Minibinder design against an HTH arsR-type domain-containing protein

The target was a bacterial HTH arsR-type domain-containing protein.

Target sequence: MNKETATHVFESLASGVRLDIYRLLVKAGLEGMVAGKIASTLAIAPNNLSFHLKAMTHAGLLSVVQEGRFQRYRANIPLMLELIAFLTEECCSGHPEQCASLRSASSCSPALLPTLDLPTPCDCKD

Starting binder sequence: SPRSRRLIRRVIRRGLEIFREIFEEFLKKNPEVFEELEERLEGVDDLDKIFDIFAEFAKKVLELDPKLQDNFNAFVVNLQYLDEQAEKNQ

The two are predicted to dock like this:
Amino acid sequence: MNKETATHVFESLASGVRLDIYRLLVKAGLEGMVAGKIASTLAIAPNNLSFHLKAMTHAGLLSVVQEGRFQRYRANIPLMLELIAFLTEECCSGHPEQCASLRSASSCSPALLPTLDLPTPCDCKD
Amino acid sequence: SPRSRRLIRRVIRRGLEIFREIFEEFLKKNPEVFEELEERLEGVDDLDKIFDIFAEFAKKVLELDPKLQDNFNAFVVNLQYLDEQAEKNQ
């Protein structure tokens, strides 16, 4: 991931409504959720939801699959993992012990956190 | 039942309003598509069939004018929301 891609992701997520949509779809996991259910669950007007779903899909945050007469959306979880890796790359100027207490206090799954031991920049070590 | 018939009429009316609004410019050039949609909905008393007919016609619009992908997506979101609301009110 590069700086330009990371910036676009942040710009697309800089909305309370879009954060709600994204987190709902992360919670839905691999199953995802059809657009009508997203609208009813979040109490978002359908035209407003359609606008956000278009923008988020274009930014790569979501994927969509046609299922008969419906469209099913899923969060792009791999993109989020890449963003976390990009932000935490080369943490603490090579002093990972300075982050160790923050890592252990995190509610984030260890599988989603990058390793603090170099030279492994990838955080996808499940 | 009288309640079911009122729900069906409301869904058809609302679906037609949404379809006309979203595809307004396309329908100015292709008015026969809306007339055909209205004919296909005549006498239909099954909500699943009604929603399938609306989806079919939205796909027809997209096939005739692929530039309308955004309009198609907006219609699908509205249609699915209408479907969700109809199921809660049965």

All structures and effects on binding below were computed predictions, not measurements.

1. Variant V77L -> predicted affinity loss. In the starting design, Val77 on binder helix 4 sat against the target's Ala35, Pro46 and Ser50. With leucine there, the binder could not be placed reliably on the target. Leucine is also nonpolar but reaches farther and branches differently, so it probably fitted poorly among these small residues. The starting design remained the incumbent.

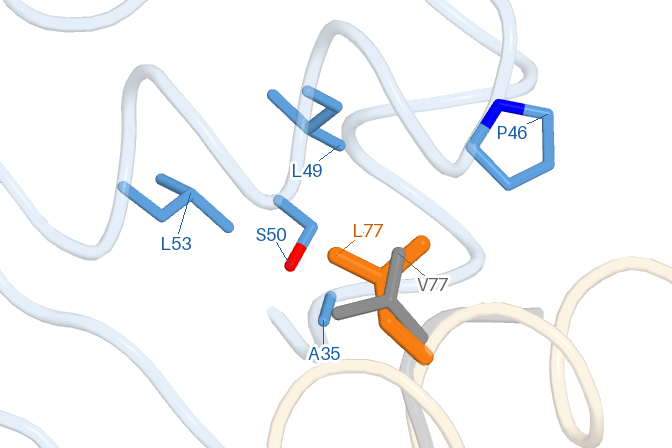
V77L beside target Ala35, Pro46 and Ser50, with the old side chain in gray, the new one in orange and target residues in blue. Dashes in these pictures mark polar contacts in a single prediction; the text counts only contacts that most of the models share.

2. In this binder, F51R+N73L+Y81L sharply reduced predicted binding. Phe51 on binder helix 3 had leaned on target Arg69. On helix 4, Asn73 had hydrogen-bonded to target Gln71, and Tyr81 had covered target Ala39, Ser40 and Pro46. The variant gave no trustworthy complex. Repulsion between arginines, a lost hydrogen bond and a missing aromatic ring were all plausible causes, which this round could not separate. The swaps were dropped.

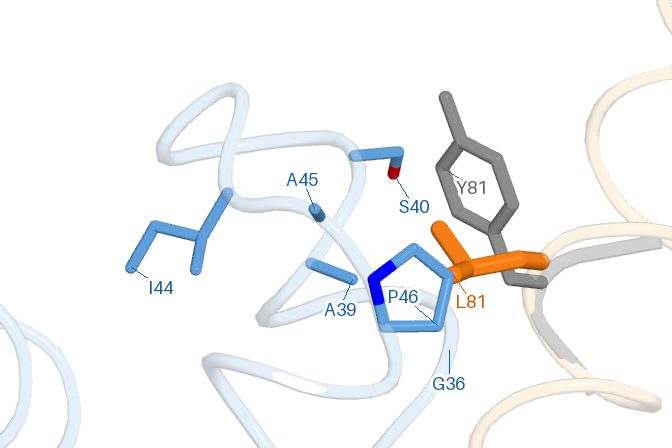
Y81L, with the variant laid onto the earlier design's pose, near target Ala39, Ser40 and Pro46.

3. With V76A swapped in, the binder ended up with about the same predicted affinity as the incumbent. Val76 on binder helix 4 rested against target Gln71, and alanine kept that contact. Valine's extra methyl groups seemed to add little in this background, but with no gain from removing them, valine stayed.

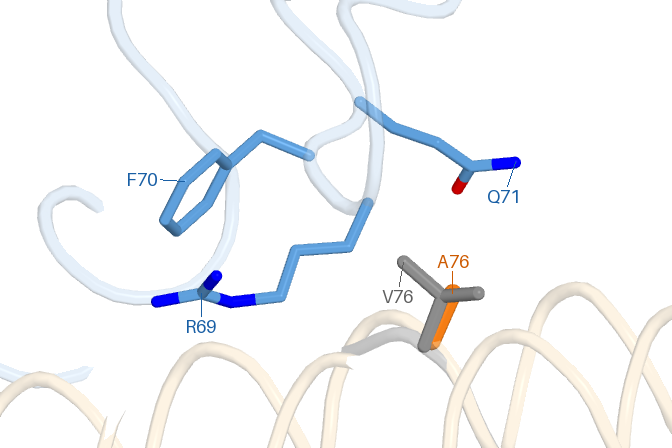
V76A with target Arg69, Phe70 and Gln71.

4. In the presence of D83E, modelled binding to the target appeared enhanced. Asp83 on binder helix 4 had formed a salt bridge with target Arg69. Glutamate preserved the bridge and also lay against target Phe70. Its additional methylene probably let it reach the ring while keeping the negative charge beside the arginine. This variant became the incumbent.

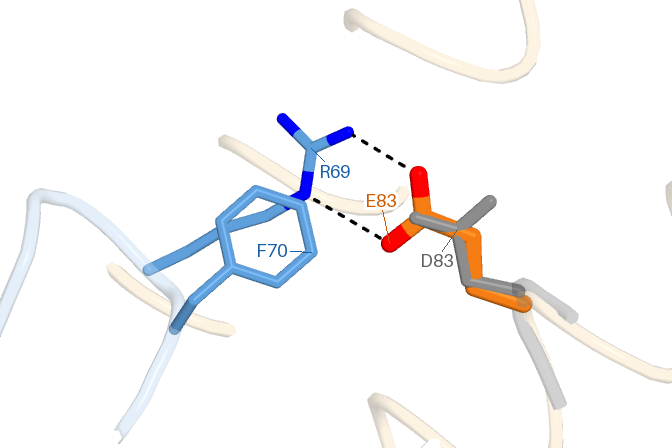
D83E with target Arg69 and Phe70.

5. The L16R variant was expected to bind the target about as well as the incumbent. Position 16 lay on binder helix 1, and neither leucine nor arginine made lasting contact with the target. That probably explained why trading a hydrophobic side chain for a charged one mattered so little. The swap was not kept.

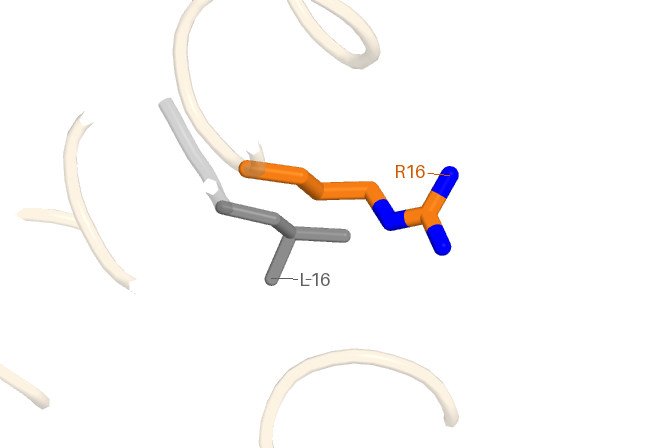
L16R, with no target residue close enough to be drawn.

6. Following Q80N, the binder was predicted to bind the target much more weakly. Gln80 on binder helix 4 had hydrogen-bonded to the backbone of target Arg69 and pressed against target Phe70. With asparagine, no dependable binding arrangement emerged. The same amide on a side chain one carbon shorter likely fell short of the target backbone. Gln80 was retained.

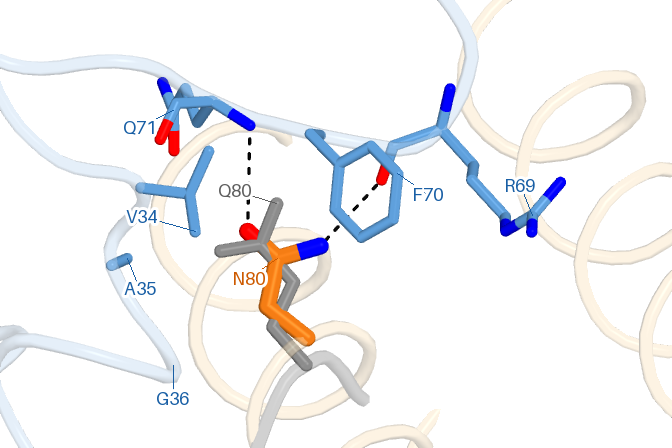
Q80N among target Ala35, Gly36, Arg69, Phe70 and Gln71.

7. Variant V76A, now on the incumbent carrying D83E -> predicted affinity loss. Both valine and alanine at binder position 76 again touched target Gln71, so the contacts did not explain the difference from round 3. The value of valine's bulk may have depended on the rest of the sequence, a reason to retest neutral swaps when the background changes. Val76 stayed.

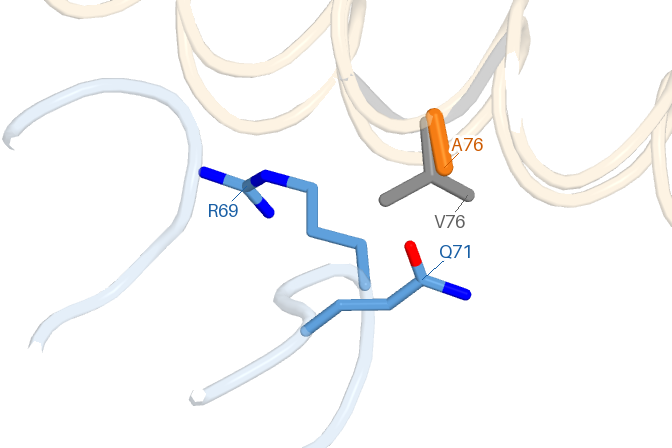
V76A with target Arg69 and Gln71.

8. In this binder, A55G+K67S+V76A reduced predicted binding. Ala55 on binder helix 3 had sat against target Arg69, which glycine only grazed. Binder position 67, in a loop, had no persistent target contact before or after, and Ala76 still met target Gln71. Glycine may have cost some packing and helix stability, but V76A alone had already lost in this background, so the other swaps could not be judged. None was carried forward.

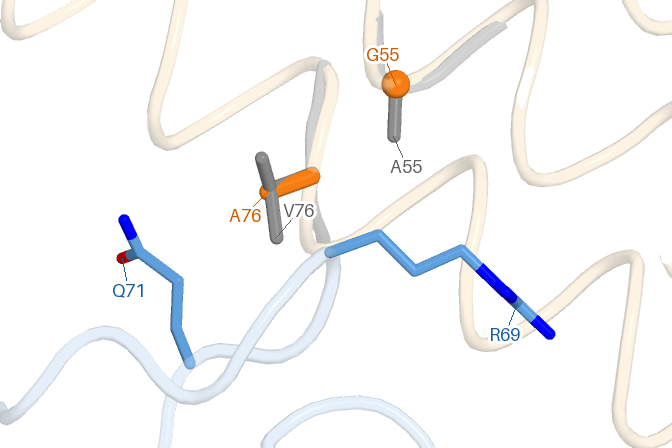
V76A and A55G with target Arg69 and Gln71.

9. With D52E swapped in, the design ended up a weaker binder in the prediction. Asp52 on binder helix 3 formed a salt bridge with target Arg69, as did glutamate, leaving no explanation in the contacts. Unlike at position 83, the longer acid found no new partner and may only have added flexibility. Asp52 was kept.

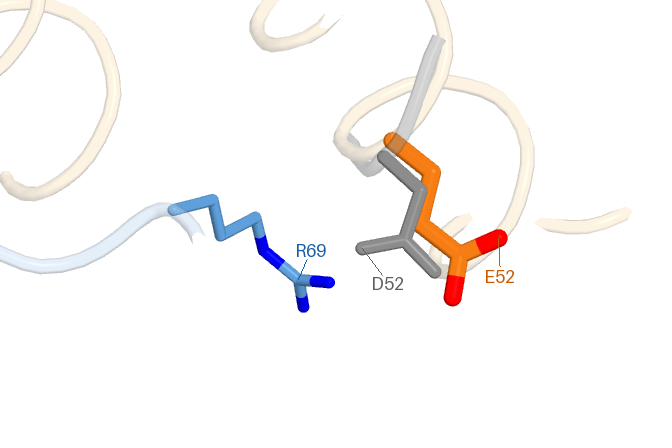
D52E with target Arg69.

10. In the presence of K59L+F72Y+A74L, computed binding appeared enhanced. Position 59 on binder helix 3 made no sustained target contact with either side chain. On helix 4, Tyr72 merely brushed target Gln66 and Gln71, as phenylalanine had. Binder Ala74 had only skimmed target Ser50, whereas Leu74 settled against target Asn47. This added packing offered a plausible explanation, but no swap was tested alone and none could take the credit. All three entered the incumbent.

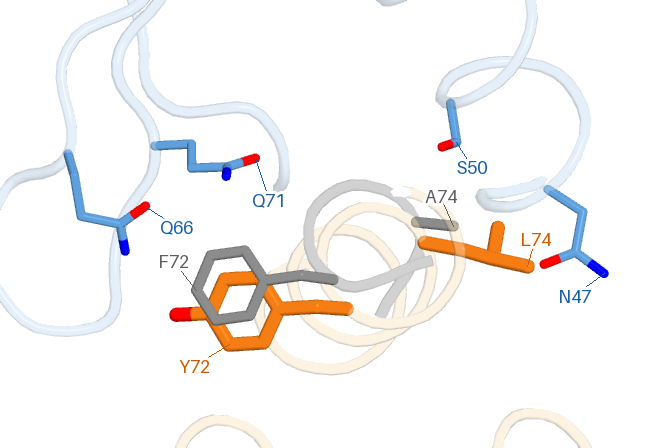
F72Y and A74L with target Asn47, Ser50, Gln66 and Gln71.

11. The V77A variant was expected to bind the target far less tightly than the incumbent. Binder Val77 had nestled among target Ala35, Pro46 and Ser50, and with alanine the binder's placement became uncertain. Together with the loss for leucine in round 1, this suggested a closely sized hydrophobic site that alanine underfilled and leucine crowded. Valine was retained.

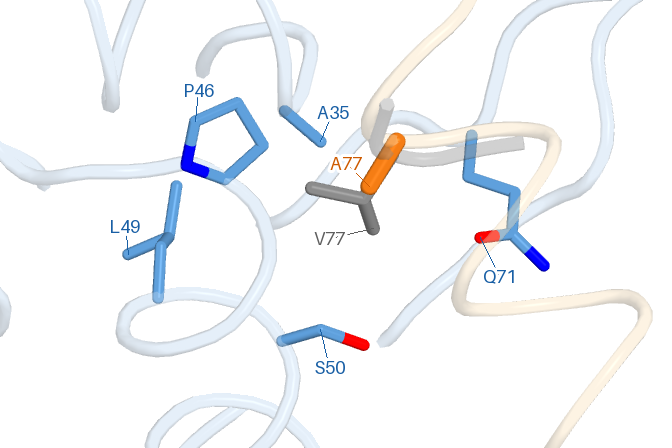
V77A with target Ala35, Pro46, Leu49 and Ser50.

12. Following A55L, modelled binding was much weaker. Leucine on binder helix 3 lay against target Arg69 just as alanine had, so the contacts alone did not account for the drop. That arginine was also surrounded by binder Asp48, Phe51, Asp52 and Glu83, and a bulky neighbour may have strained their arrangement. Ala55 stayed.

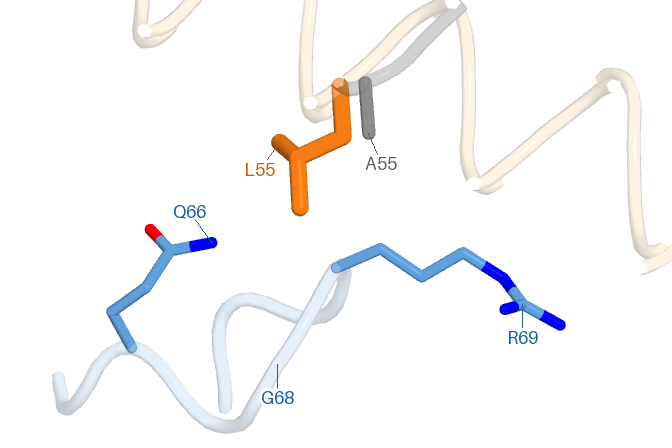
A55L with target Gln66, Gly68 and Arg69.

13. Variant Q80E -> predicted affinity gain. In the incumbent, binder Gln80 hydrogen-bonded to the backbone of target Ala35, Gly36 and Arg69. Glu80 bonded to the backbone of Ala35, Gly36 and Gln71, kept the contact with target Phe70 and added packing against Ala35. Glutamate has glutamine's reach, and its charged oxygens probably made better acceptors for backbone NH groups. The swap joined the incumbent.

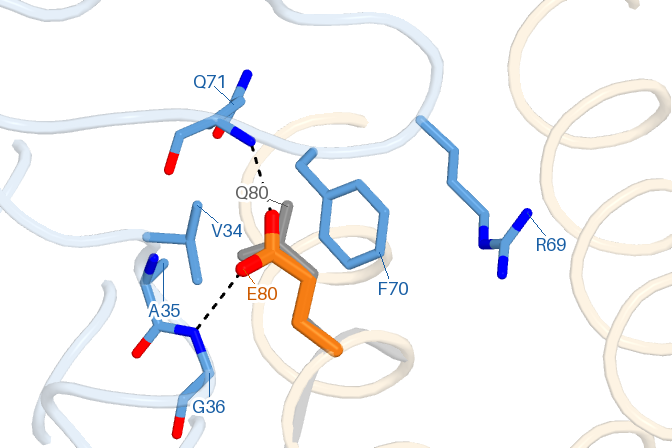
Q80E among target Ala35, Gly36, Arg69, Phe70 and Gln71.

14. In this binder, E80L greatly reduced predicted binding. Binder Glu80 had tied into the target backbone at Ala35, Gly36 and Gln71, and the leucine variant found no convincing position on the target. A leucine side chain cannot form hydrogen bonds, so it presumably left those backbone groups without a partner. Glu80 was kept.

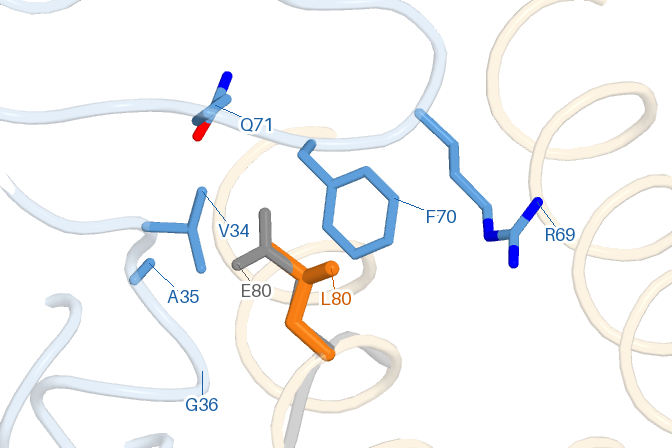
E80L, with the variant laid onto the earlier design's pose, near target Ala35, Gly36, Phe70 and Gln71.

15. With N78V swapped in, the design ended up a far weaker predicted binder. Asn78 on binder helix 4 had touched target Pro46 and hydrogen-bonded to target Asn47, and valine kept only the proline contact. Binder Glu84 also gained a salt bridge with target Lys37 while losing its packing against Gly36 and Lys37. The new bridge apparently could not offset the lost hydrogen bond and packing. The swap was discarded.

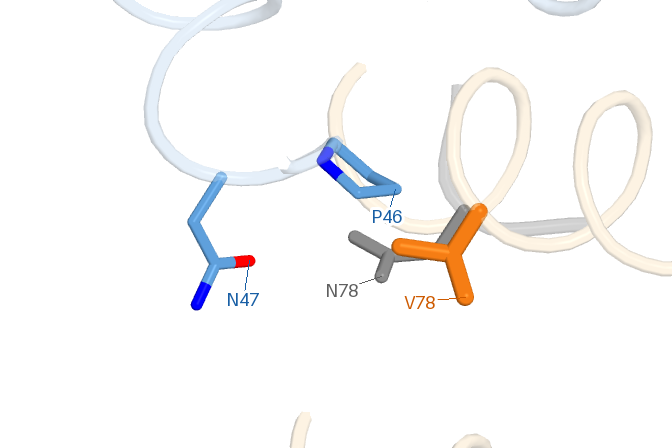
N78V with target Pro46 and Asn47.

16. In the presence of N73K, modelled binding appeared greatly diminished. Asn73 on binder helix 4 had hydrogen-bonded to target Gln71, whereas lysine made only glancing contact with target Ser50. Binder Glu80 also lost its packing against target Ala35. The long, charged side chain seemed unable to replace the compact amide and may have disturbed the nearby fit. Asn73 stayed.

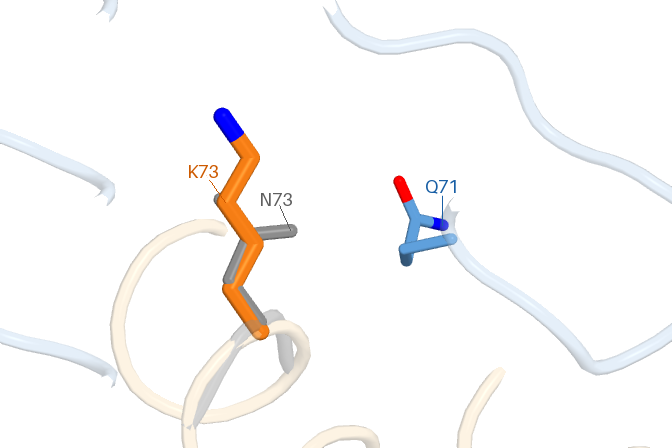
N73K with target Gln71.

17. The D70W variant was expected to bind the target much less tightly than the incumbent. Asp70 on binder helix 4 had rested against target Lys54 and formed a salt bridge with it. Tryptophan spread over target Leu53, Lys54 and Thr57 but gave up the bridge, and binder Glu84 lost its packing against target Gly36 and Lys37. Broader coverage seemed a poor trade for the charge pair, and the large ring may have shifted the helix. The swap was dropped.

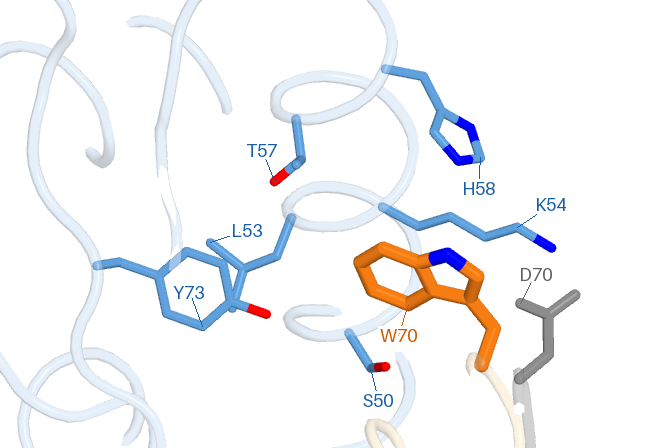
D70W with target Leu53, Lys54 and Thr57.

The best design was the incumbent from round 13, carrying K59L+F72Y+A74L+Q80E+D83E. It was predicted to bind far better than the starting design, and its interface was modelled with confidence.

Final binder sequence: SPRSRRLIRRVIRRGLEIFREIFEEFLKKNPEVFEELEERLEGVDDLDKIFDIFAEFALKVLELDPKLQDNYNLFVVNLEYLEEQAEKNQ

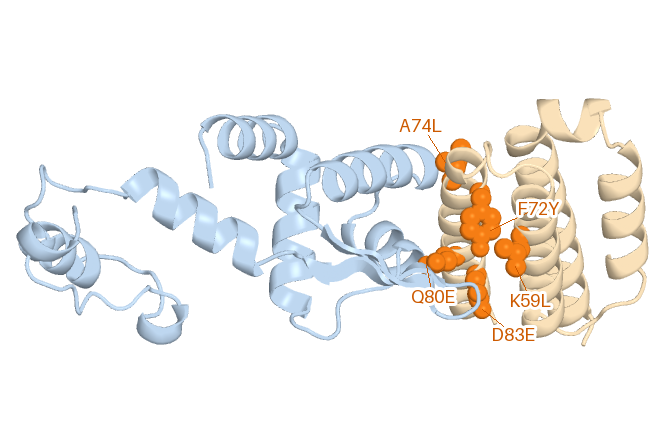
The whole final complex, with the target in pale blue, the binder in pale orange and the side chains that differ from the start as orange spheres.

Against this target, the predictions favored a binder whose helix 4 carried most of the interface while helix 3 helped enclose target Arg69. That arginine paired with binder Asp48, Asp52 and Glu83 and rested against Phe51 and a small Ala55. Acid length depended on position: aspartate was preferred at 52, and glutamate, which also reached target Phe70, at 83.

Along helix 4, the favored polar residues were Asp70 for target Lys54, Asn73 for target Gln71, Asn78 for target Asn47, and Glu80 for the target backbone at Ala35, Gly36 and Gln71. Valine was the best size tried at binder position 77. Binder Val76, Tyr81 and Glu84 supplied further packing, as did Leu74, whose predicted benefit was seen only together with Leu59 and Tyr72.

The predictions argued against resizing the binder's Val77, trimming Val76, adding bulk at 55, or putting a shorter or nonpolar side chain at 80. They also disfavored giving up the salt bridge at 70 or the hydrogen bonds at 73 and 78, even when the replacement touched more of the target.